Mutating a Minibinder Against a Cupin Domain

The target is an (S)-ureidoglycine aminohydrolase cupin domain-containing protein from Actinomycetes. Its binding site is a patch of strands and adjoining loops that mixes nonpolar side chains with acidic and other polar ones.

Target sequence: MRKSQIDATEYEPFLEDGQQLGEVHWLRQSSGAEVVHLAGVWRISPEEAPESFEYPFETEETIHVLEGSVTIDVPGAEPLFLTEGDIASFTKGTVSTWTVQAPFRKFFVCS

The binder is a helical protein of 82 residues whose second helix lies against this patch.

Starting binder sequence: QPYTLVDVAADVDEVLPPSARRVFRQILVSRVMKMLKDVEGEEQLEAADRIISNLAREFELTDREEREIAAILRRYVRSQLQ

This is the structural model for those sequences.
Amino acid sequence: MRKSQIDATEYEPFLEDGQQLGEVHWLRQSSGAEVVHLAGVWRISPEEAPESFEYPFETEETIHVLEGSVTIDVPGAEPLFLTEGDIASFTKGTVSTWTVQAPFRKFFVCS
Amino acid sequence: QPYTLVDVAADVDEVLPPSARRVFRQILVSRVMKMLKDVEGEEQLEAADRIISNLAREFELTDREEREIAAILRRYVRSQLQ
């Protein structure tokens, strides 16, 4: 059983493609050969955010945008625009491109 | 040249199949940062081995994968002790 806050202050680096791409506050990190359960808040500042980045979904992932906005492009689909308050869900194996308008924060669950 | 956690992450990704990289990397980084906070000095080497042994079981790593990743983390820990 785990509890935290959307406004929590403990973050650690999110490392992707050989560099830091924002930070994560972890609520839960459970993993195994057959089961993954990750949850937390991901944030990225204007100083850290690239113009865009590729994000292949290695897990099912559901998000709730807490701050800022993002355009998510998936080949063969219309661009998806998300802003504060929006929720969305993505299927494992989806390859996407994210264009983030930082500062940006999302609550996420990966499984 | 300093050997950083970003370098560790990149080297570990090279050991793993592409489909396992992000989840393993993020959990490894979290456990290493907790170790650096909670454990001091050369005891970090044993703690690093324990982290990798546990992750090898959790992710069903091959013996080769476990050995290579353990070597990477020990290199990092030794670089921090200097």

All structures and outcomes described here are computed, and none has been measured. Each variant is made from, and compared with, the best design so far, called the template.

With glutamate in place of the binder's Arg64, the first variant is predicted to match the template. Neither side chain, on the fourth helix, keeps contact with the target, which probably explains why reversing the charge matters so little. Arginine stays.

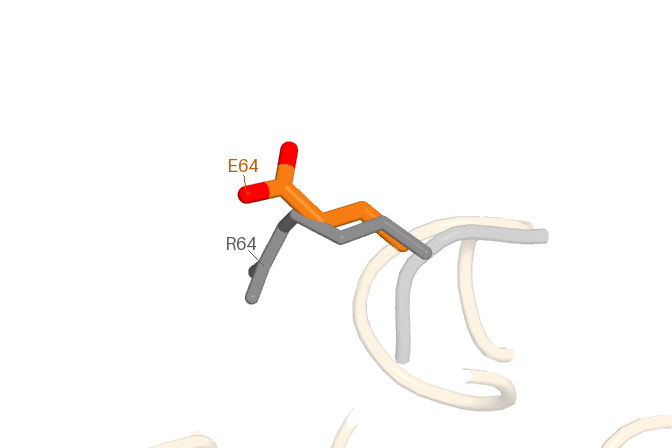
Glutamate in place of Arg64, with no target residue near enough to draw; close-ups show old side chains gray, new ones orange and target residues blue. These views use one predicted model apiece and draw its polar contacts as dashes; the discussion ignores those that don't recur across predictions.

A variant with tyrosine in place of the binder's Phe59 engages the target less strongly in the prediction. On the third helix, phenylalanine rests against target Ser31. Tyrosine adds a hydrogen bond to that serine and touches target Gly32, but binder Glu58 loses its own bond to the serine, binder Ile27 shifts from target Leu38 to Gln29, and binder Glu60 nears the like-charged target Glu34. The rearrangement seems to cost more than it gains, and phenylalanine stays.

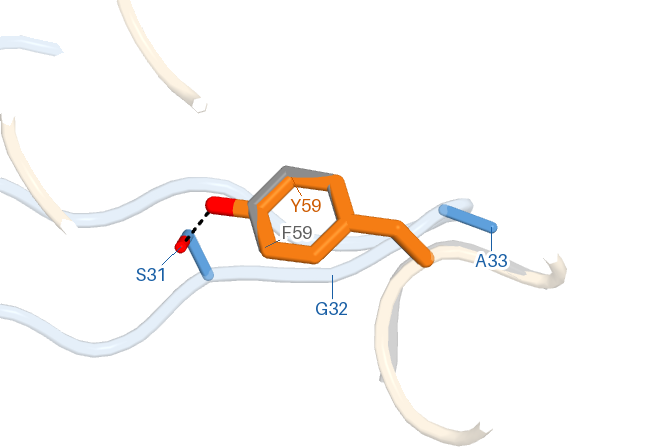
Tyrosine in place of Phe59, beside target Ser31, Gly32 and Ala33.

Glycine in place of the binder's Ser19 is predicted to enhance affinity, and this variant becomes the template. Both residues only graze target Glu58, so contacts do not explain the gain. Glycine's backbone freedom may suit this loop leading into the second helix.

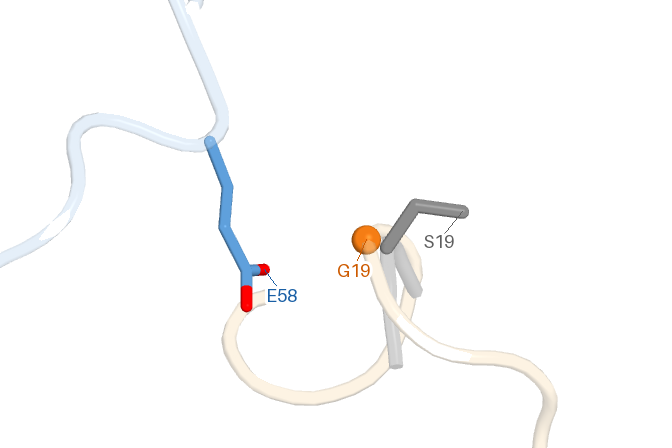
Glycine in place of Ser19, near target Glu58.

With lysine in place of the binder's Pro18, the design is expected to perform like the template. Neither residue at this loop position holds on to the target, and the mutation is set aside.

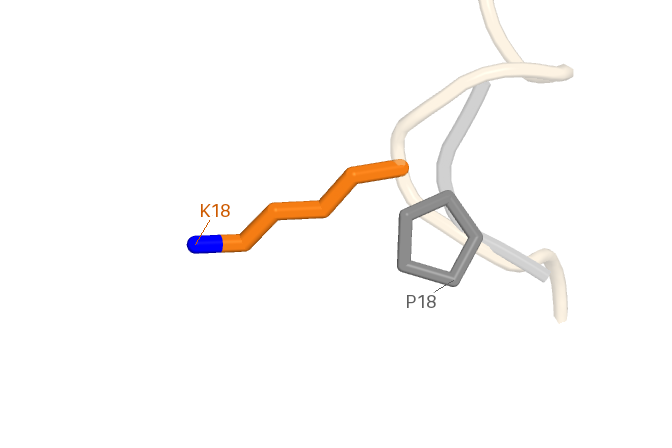
Lysine in place of Pro18, with no target residue in range.

A variant with alanine in place of the binder's Leu5 and leucine in place of its Arg22 is computed to bind far less well, and is dropped. No reliable bound arrangement emerges. Leu5, on the first helix, only brushes target Leu15. Arg22, on the second, forms a salt bridge with target Glu16, lies against Tyr55 and Glu58, and hydrogen-bonds to the Pro56 backbone. Losing arginine is the likelier cause, though the pair cannot be separated.

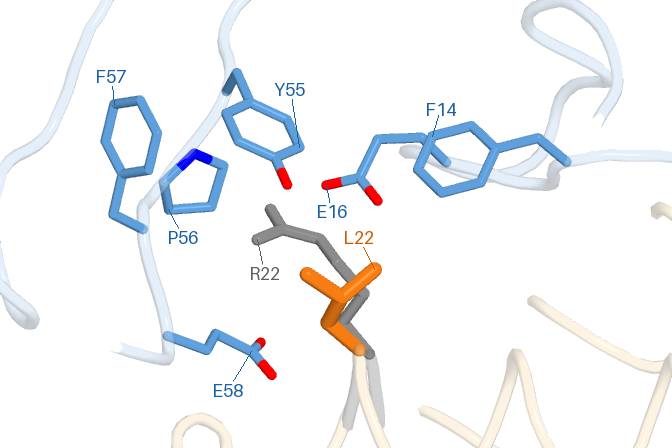
Leucine in place of Arg22, among target Glu16, Tyr55, Pro56 and Glu58.

Serine in place of the binder's Thr62 is predicted to be affinity-neutral. The mutation removes a methyl group from a loop residue that has no lasting target contact in either form. Threonine stays.

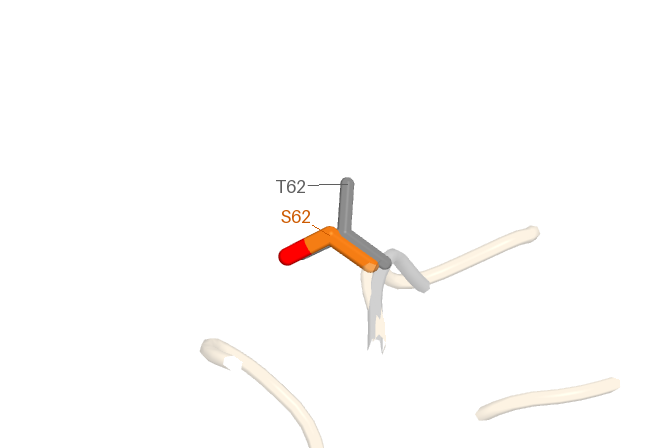
Serine in place of Thr62, with no target residue nearby.

With alanine in place of the binder's Val8, the variant is predicted to outbind the template and replaces it. Neither residue makes steady contact with the target. Alanine favors helices more than valine does, so it may stabilize the first helix.

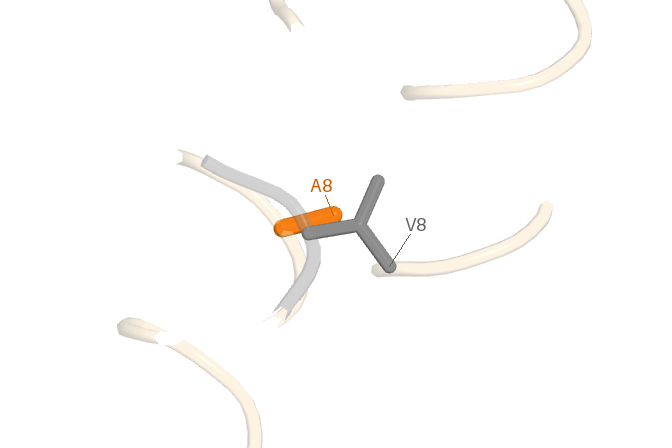
Alanine in place of Val8, with no target residue close enough to show.

A variant with methionine in place of the binder's Val6 engages the modelled target far less strongly. Both side chains reach from the first helix to target Leu15, Gly18 and Gln19, so the contacts leave the loss unexplained. The longer, more flexible methionine may fit this spot poorly. Valine stays.

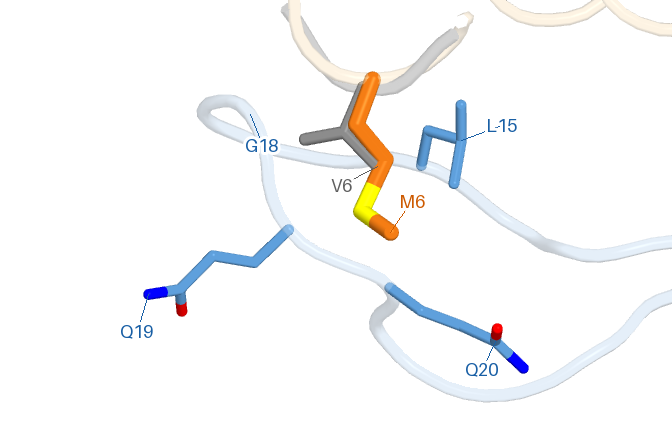
Methionine in place of Val6, against target Leu15, Gly18 and Gln19.

Alanine in place of the binder's Gly19, with methionine in place of its Arg22, reduces predicted affinity and is not kept. Alanine loses the faint touch on target Glu58. Methionine retains the packing and backbone hydrogen bond to that residue, but gives up arginine's links to target Glu16, Tyr55 and Pro56. Either mutation could contribute.

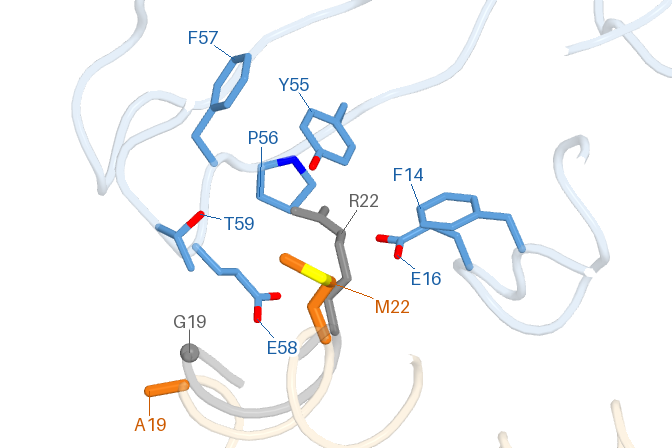
Methionine in place of Arg22 and alanine in place of Gly19, near target Glu16, Tyr55 and Glu58.

With alanine in place of the binder's Val23, the design is expected to outbind the template, and is carried forward. Valine, on the second helix, touches target Val36 and Leu38, while alanine touches only Val36. Less contact does not itself explain a gain, but a smaller, helix-favoring residue may let the helix seat more comfortably.

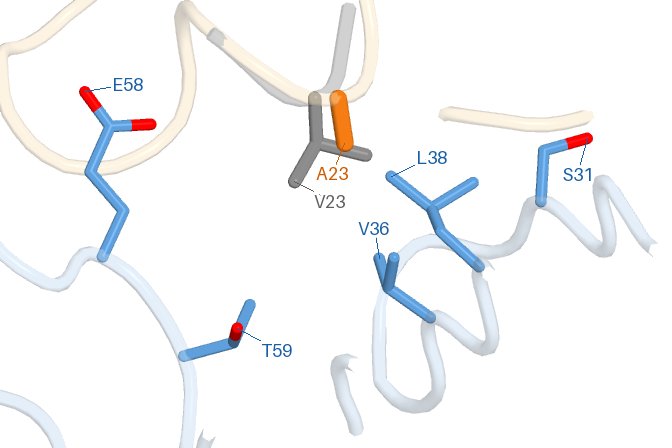
Alanine in place of Val23, facing target Val36 and Leu38.

A variant with phenylalanine in place of the binder's Val6 and alanine in place of its Ser30 is predicted to bind far less strongly, and is discarded. The model cannot place it with confidence. A bulky ring may crowd the surface around target Leu15, and alanine lacks the hydroxyl through which serine, on the second helix, bonds to target Glu12 and Gln29. Their separate effects are unknown.

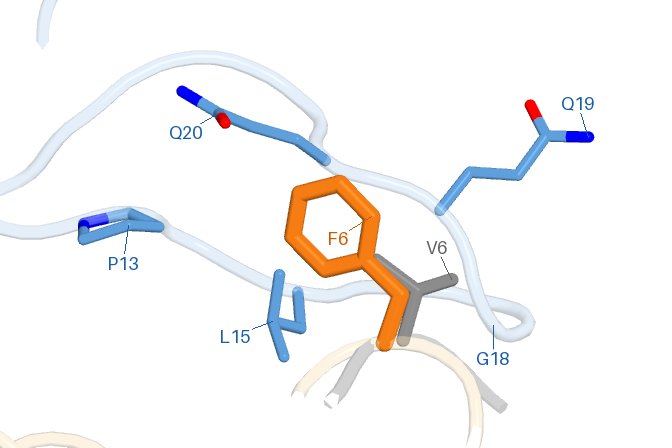
Phenylalanine in place of Val6, near target Leu15, Gly18 and Gln19.

Tyrosine in place of the binder's Arg22, with leucine in place of its Arg31, sharply reduces predicted affinity and is not adopted. The bound position is again uncertain. Arg31, on the second helix, only skims target Ser31, so suspicion falls mainly on tyrosine, which cannot form a salt bridge with target Glu16.

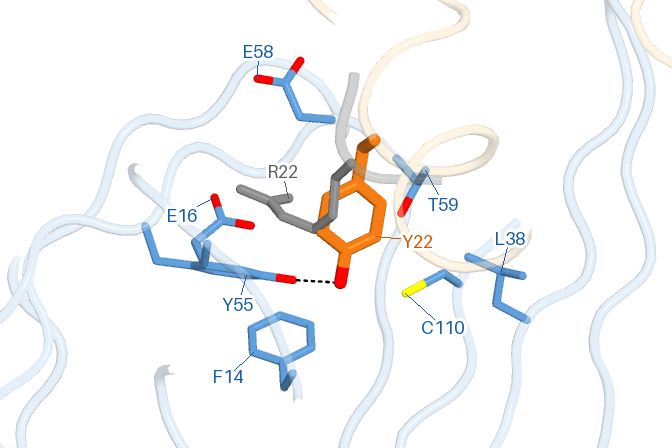
Tyrosine in place of Arg22, near target Glu16, Tyr55 and Glu58.

With glutamate in place of the binder's Arg22, the variant is predicted to fall far short of the template. Contact with target Glu58 survives, but the links to Tyr55 and Pro56 vanish, and a negative charge now sits beside target Glu16. Elsewhere, binder Ile27 leaves target Gln29, and a new salt bridge from binder Lys34 to target Glu12 does not compensate. This single mutation isolates position 22, and suggests that arginine's charge and reach both matter. Arginine stays.

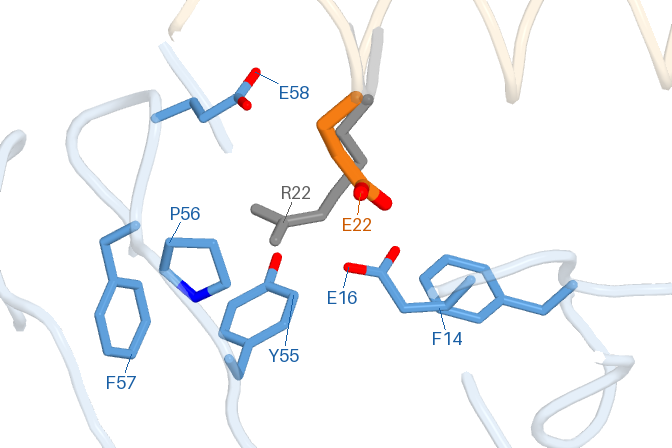
Glutamate in place of Arg22, beside target Glu16, Tyr55, Pro56 and Glu58.

A variant with leucine in place of the binder's Ala9 and isoleucine in place of its Gln26 is computed to engage the target far less strongly, and is dropped. On the first helix, leucine presses on target Leu15, which alanine only grazed, and binder Leu5 joins it. On the second, isoleucine keeps glutamine's packing with target Phe14 and Trp26 and adds Leu38, but cannot hydrogen-bond to the Leu15 backbone. Binder Arg25 and Val29 also stop packing against Leu15, and Val6 leaves target Gln19. The new nonpolar contacts apparently fail to replace the original fit.

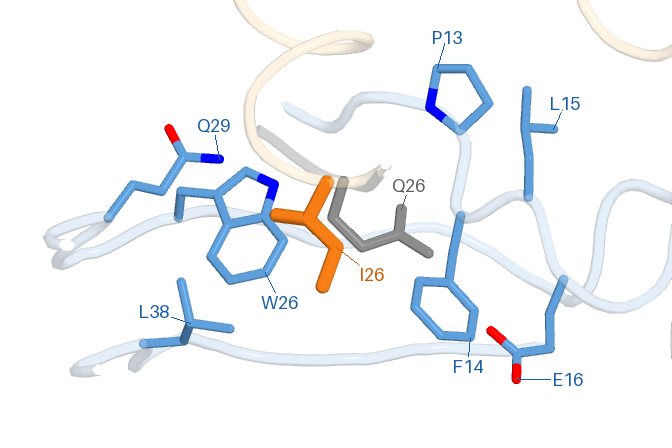
Isoleucine in place of Gln26, among target Phe14, Leu15, Trp26 and Leu38.

Proline in place of the binder's Ala9, with phenylalanine in place of its Glu58, greatly lowers predicted affinity and is rejected. No dependable complex is obtained. Proline may disrupt the first helix. On the third, glutamate hydrogen-bonds to target Ser31 and pairs backbone to backbone with target Ala33, and a phenyl ring cannot supply the side-chain bond. Either loss might suffice.

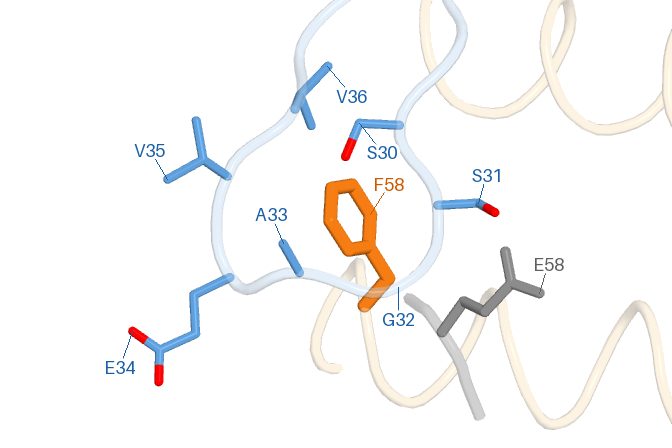
Phenylalanine in place of binder Glu58, near target Ser31, Gly32 and Ala33.

With glutamate in place of both Arg22 and Ile27, the binder is expected to underperform the template by a wide margin. Its placement is unresolved, and neither mutation is kept. Ile27, on the second helix, nestles against target Gln29, Ser31 and Leu38, where a charge could be costly to bury. Glu22 alone already gave a large loss, however, so the effect of Glu27 is unknown.

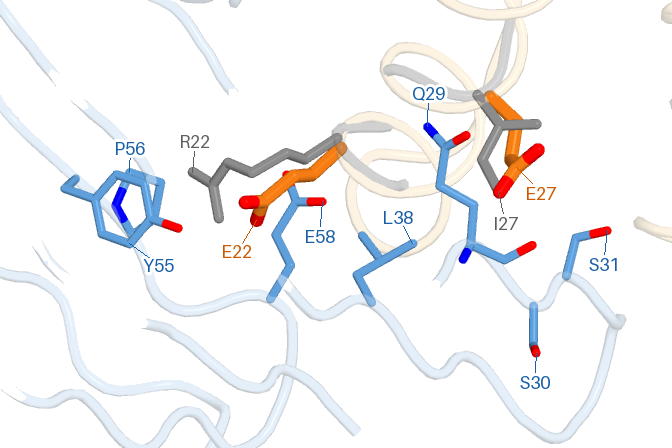
Glutamate in place of Arg22 and Ile27, laid onto the template's pose near target Gln29, Leu38, Tyr55 and Glu58.

A variant with glycine in place of the binder's Glu60 engages the target about as strongly as the template in the prediction. This loop residue loses its contact with target Ala33, which seems to contribute little. Glutamate stays.

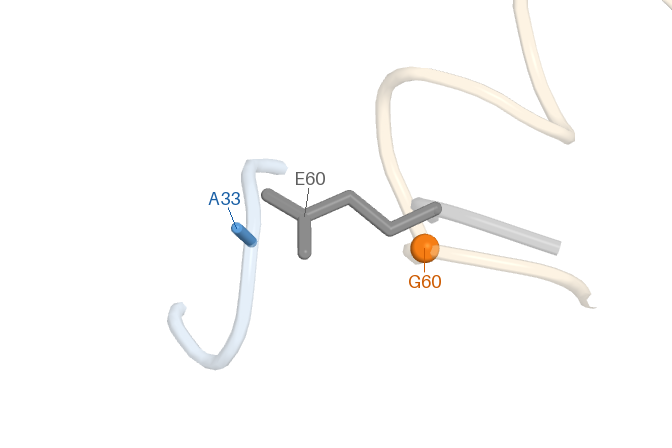
Glycine in place of Glu60, beside target Ala33.

Lysine in place of the binder's Pro18, with leucine in place of its Met33, enhances predicted affinity, and both enter the template. Lysine remains clear of the target. On the second helix, methionine lay against target Pro13, whereas leucine lies against Glu12. Lysine alone was neutral in an earlier template, which points toward leucine, although leucine is not tested alone.

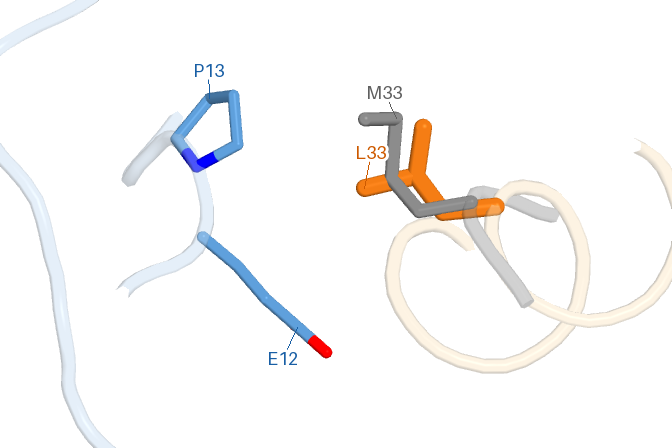
Leucine in place of Met33, near target Glu12 and Pro13.

With glycine in place of Glu60 in this updated template, the binder is predicted to perform about the same. Glycine only brushes target Ala33, again suggesting that glutamate's packing is dispensable. The template is unchanged.

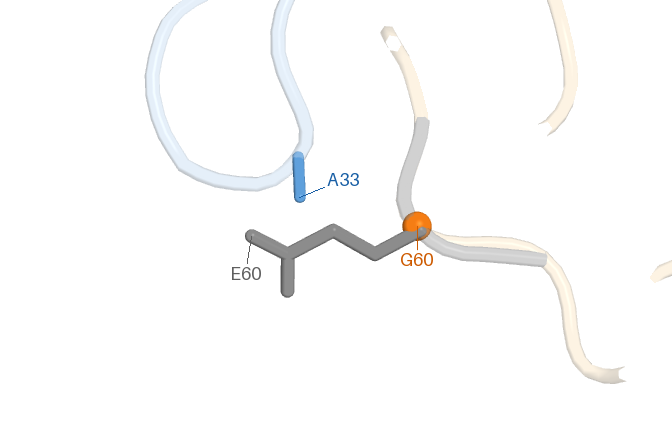
Glycine in place of Glu60 in the updated template, beside target Ala33.

The best design overall carries Ala8, Lys18, Gly19, Ala23 and Leu33. It is predicted to bind far better than the starting design, with a confidently modelled interface.

Final binder sequence: QPYTLVDAAADVDEVLPKGARRAFRQILVSRVLKMLKDVEGEEQLEAADRIISNLAREFELTDREEREIAAILRRYVRSQLQ

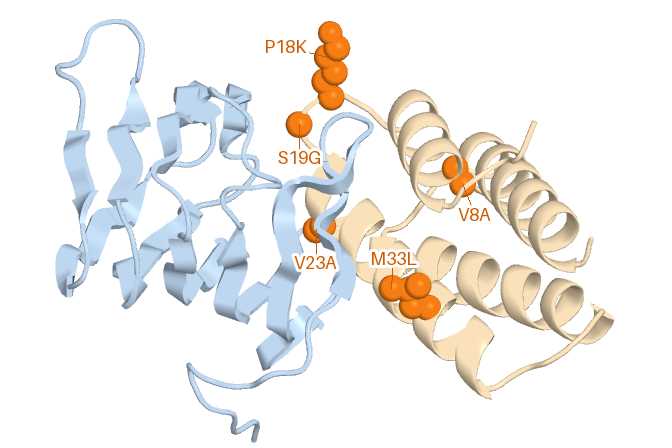
The final complex, with the target pale blue, the binder pale orange and side chains that differ from the start as orange spheres.

The predictions favor a second helix that combines polar anchors with close packing. The clearest requirement is arginine at binder position 22, reaching target Glu16, Tyr55 and Pro56. Binder Arg25 also pairs with target Glu16, Gln26 bonds to the target Leu15 backbone, and Ser30 bonds to target Glu12 and Gln29. Binder Ile27 covers target Leu38, and Val29 covers target Leu15. These supporting roles rest on modelled contacts or paired mutations, so they are less certain.

Around this core, the predictions favor compact residues in the binder: valine at 6, alanine at 8 and 23, and glycine at 19. Leucine at 33 is probably helpful, and the binder's Glu58 and Phe59 suit the target's Ser31 loop. Binder positions 18, 60, 62 and 64 tolerate the substitutions tried. The changes to avoid are replacing Arg22, especially with an acid, enlarging Val6, adding a hydroxyl to Phe59, and, more tentatively, trading hydrogen-bonding side chains for nonpolar ones.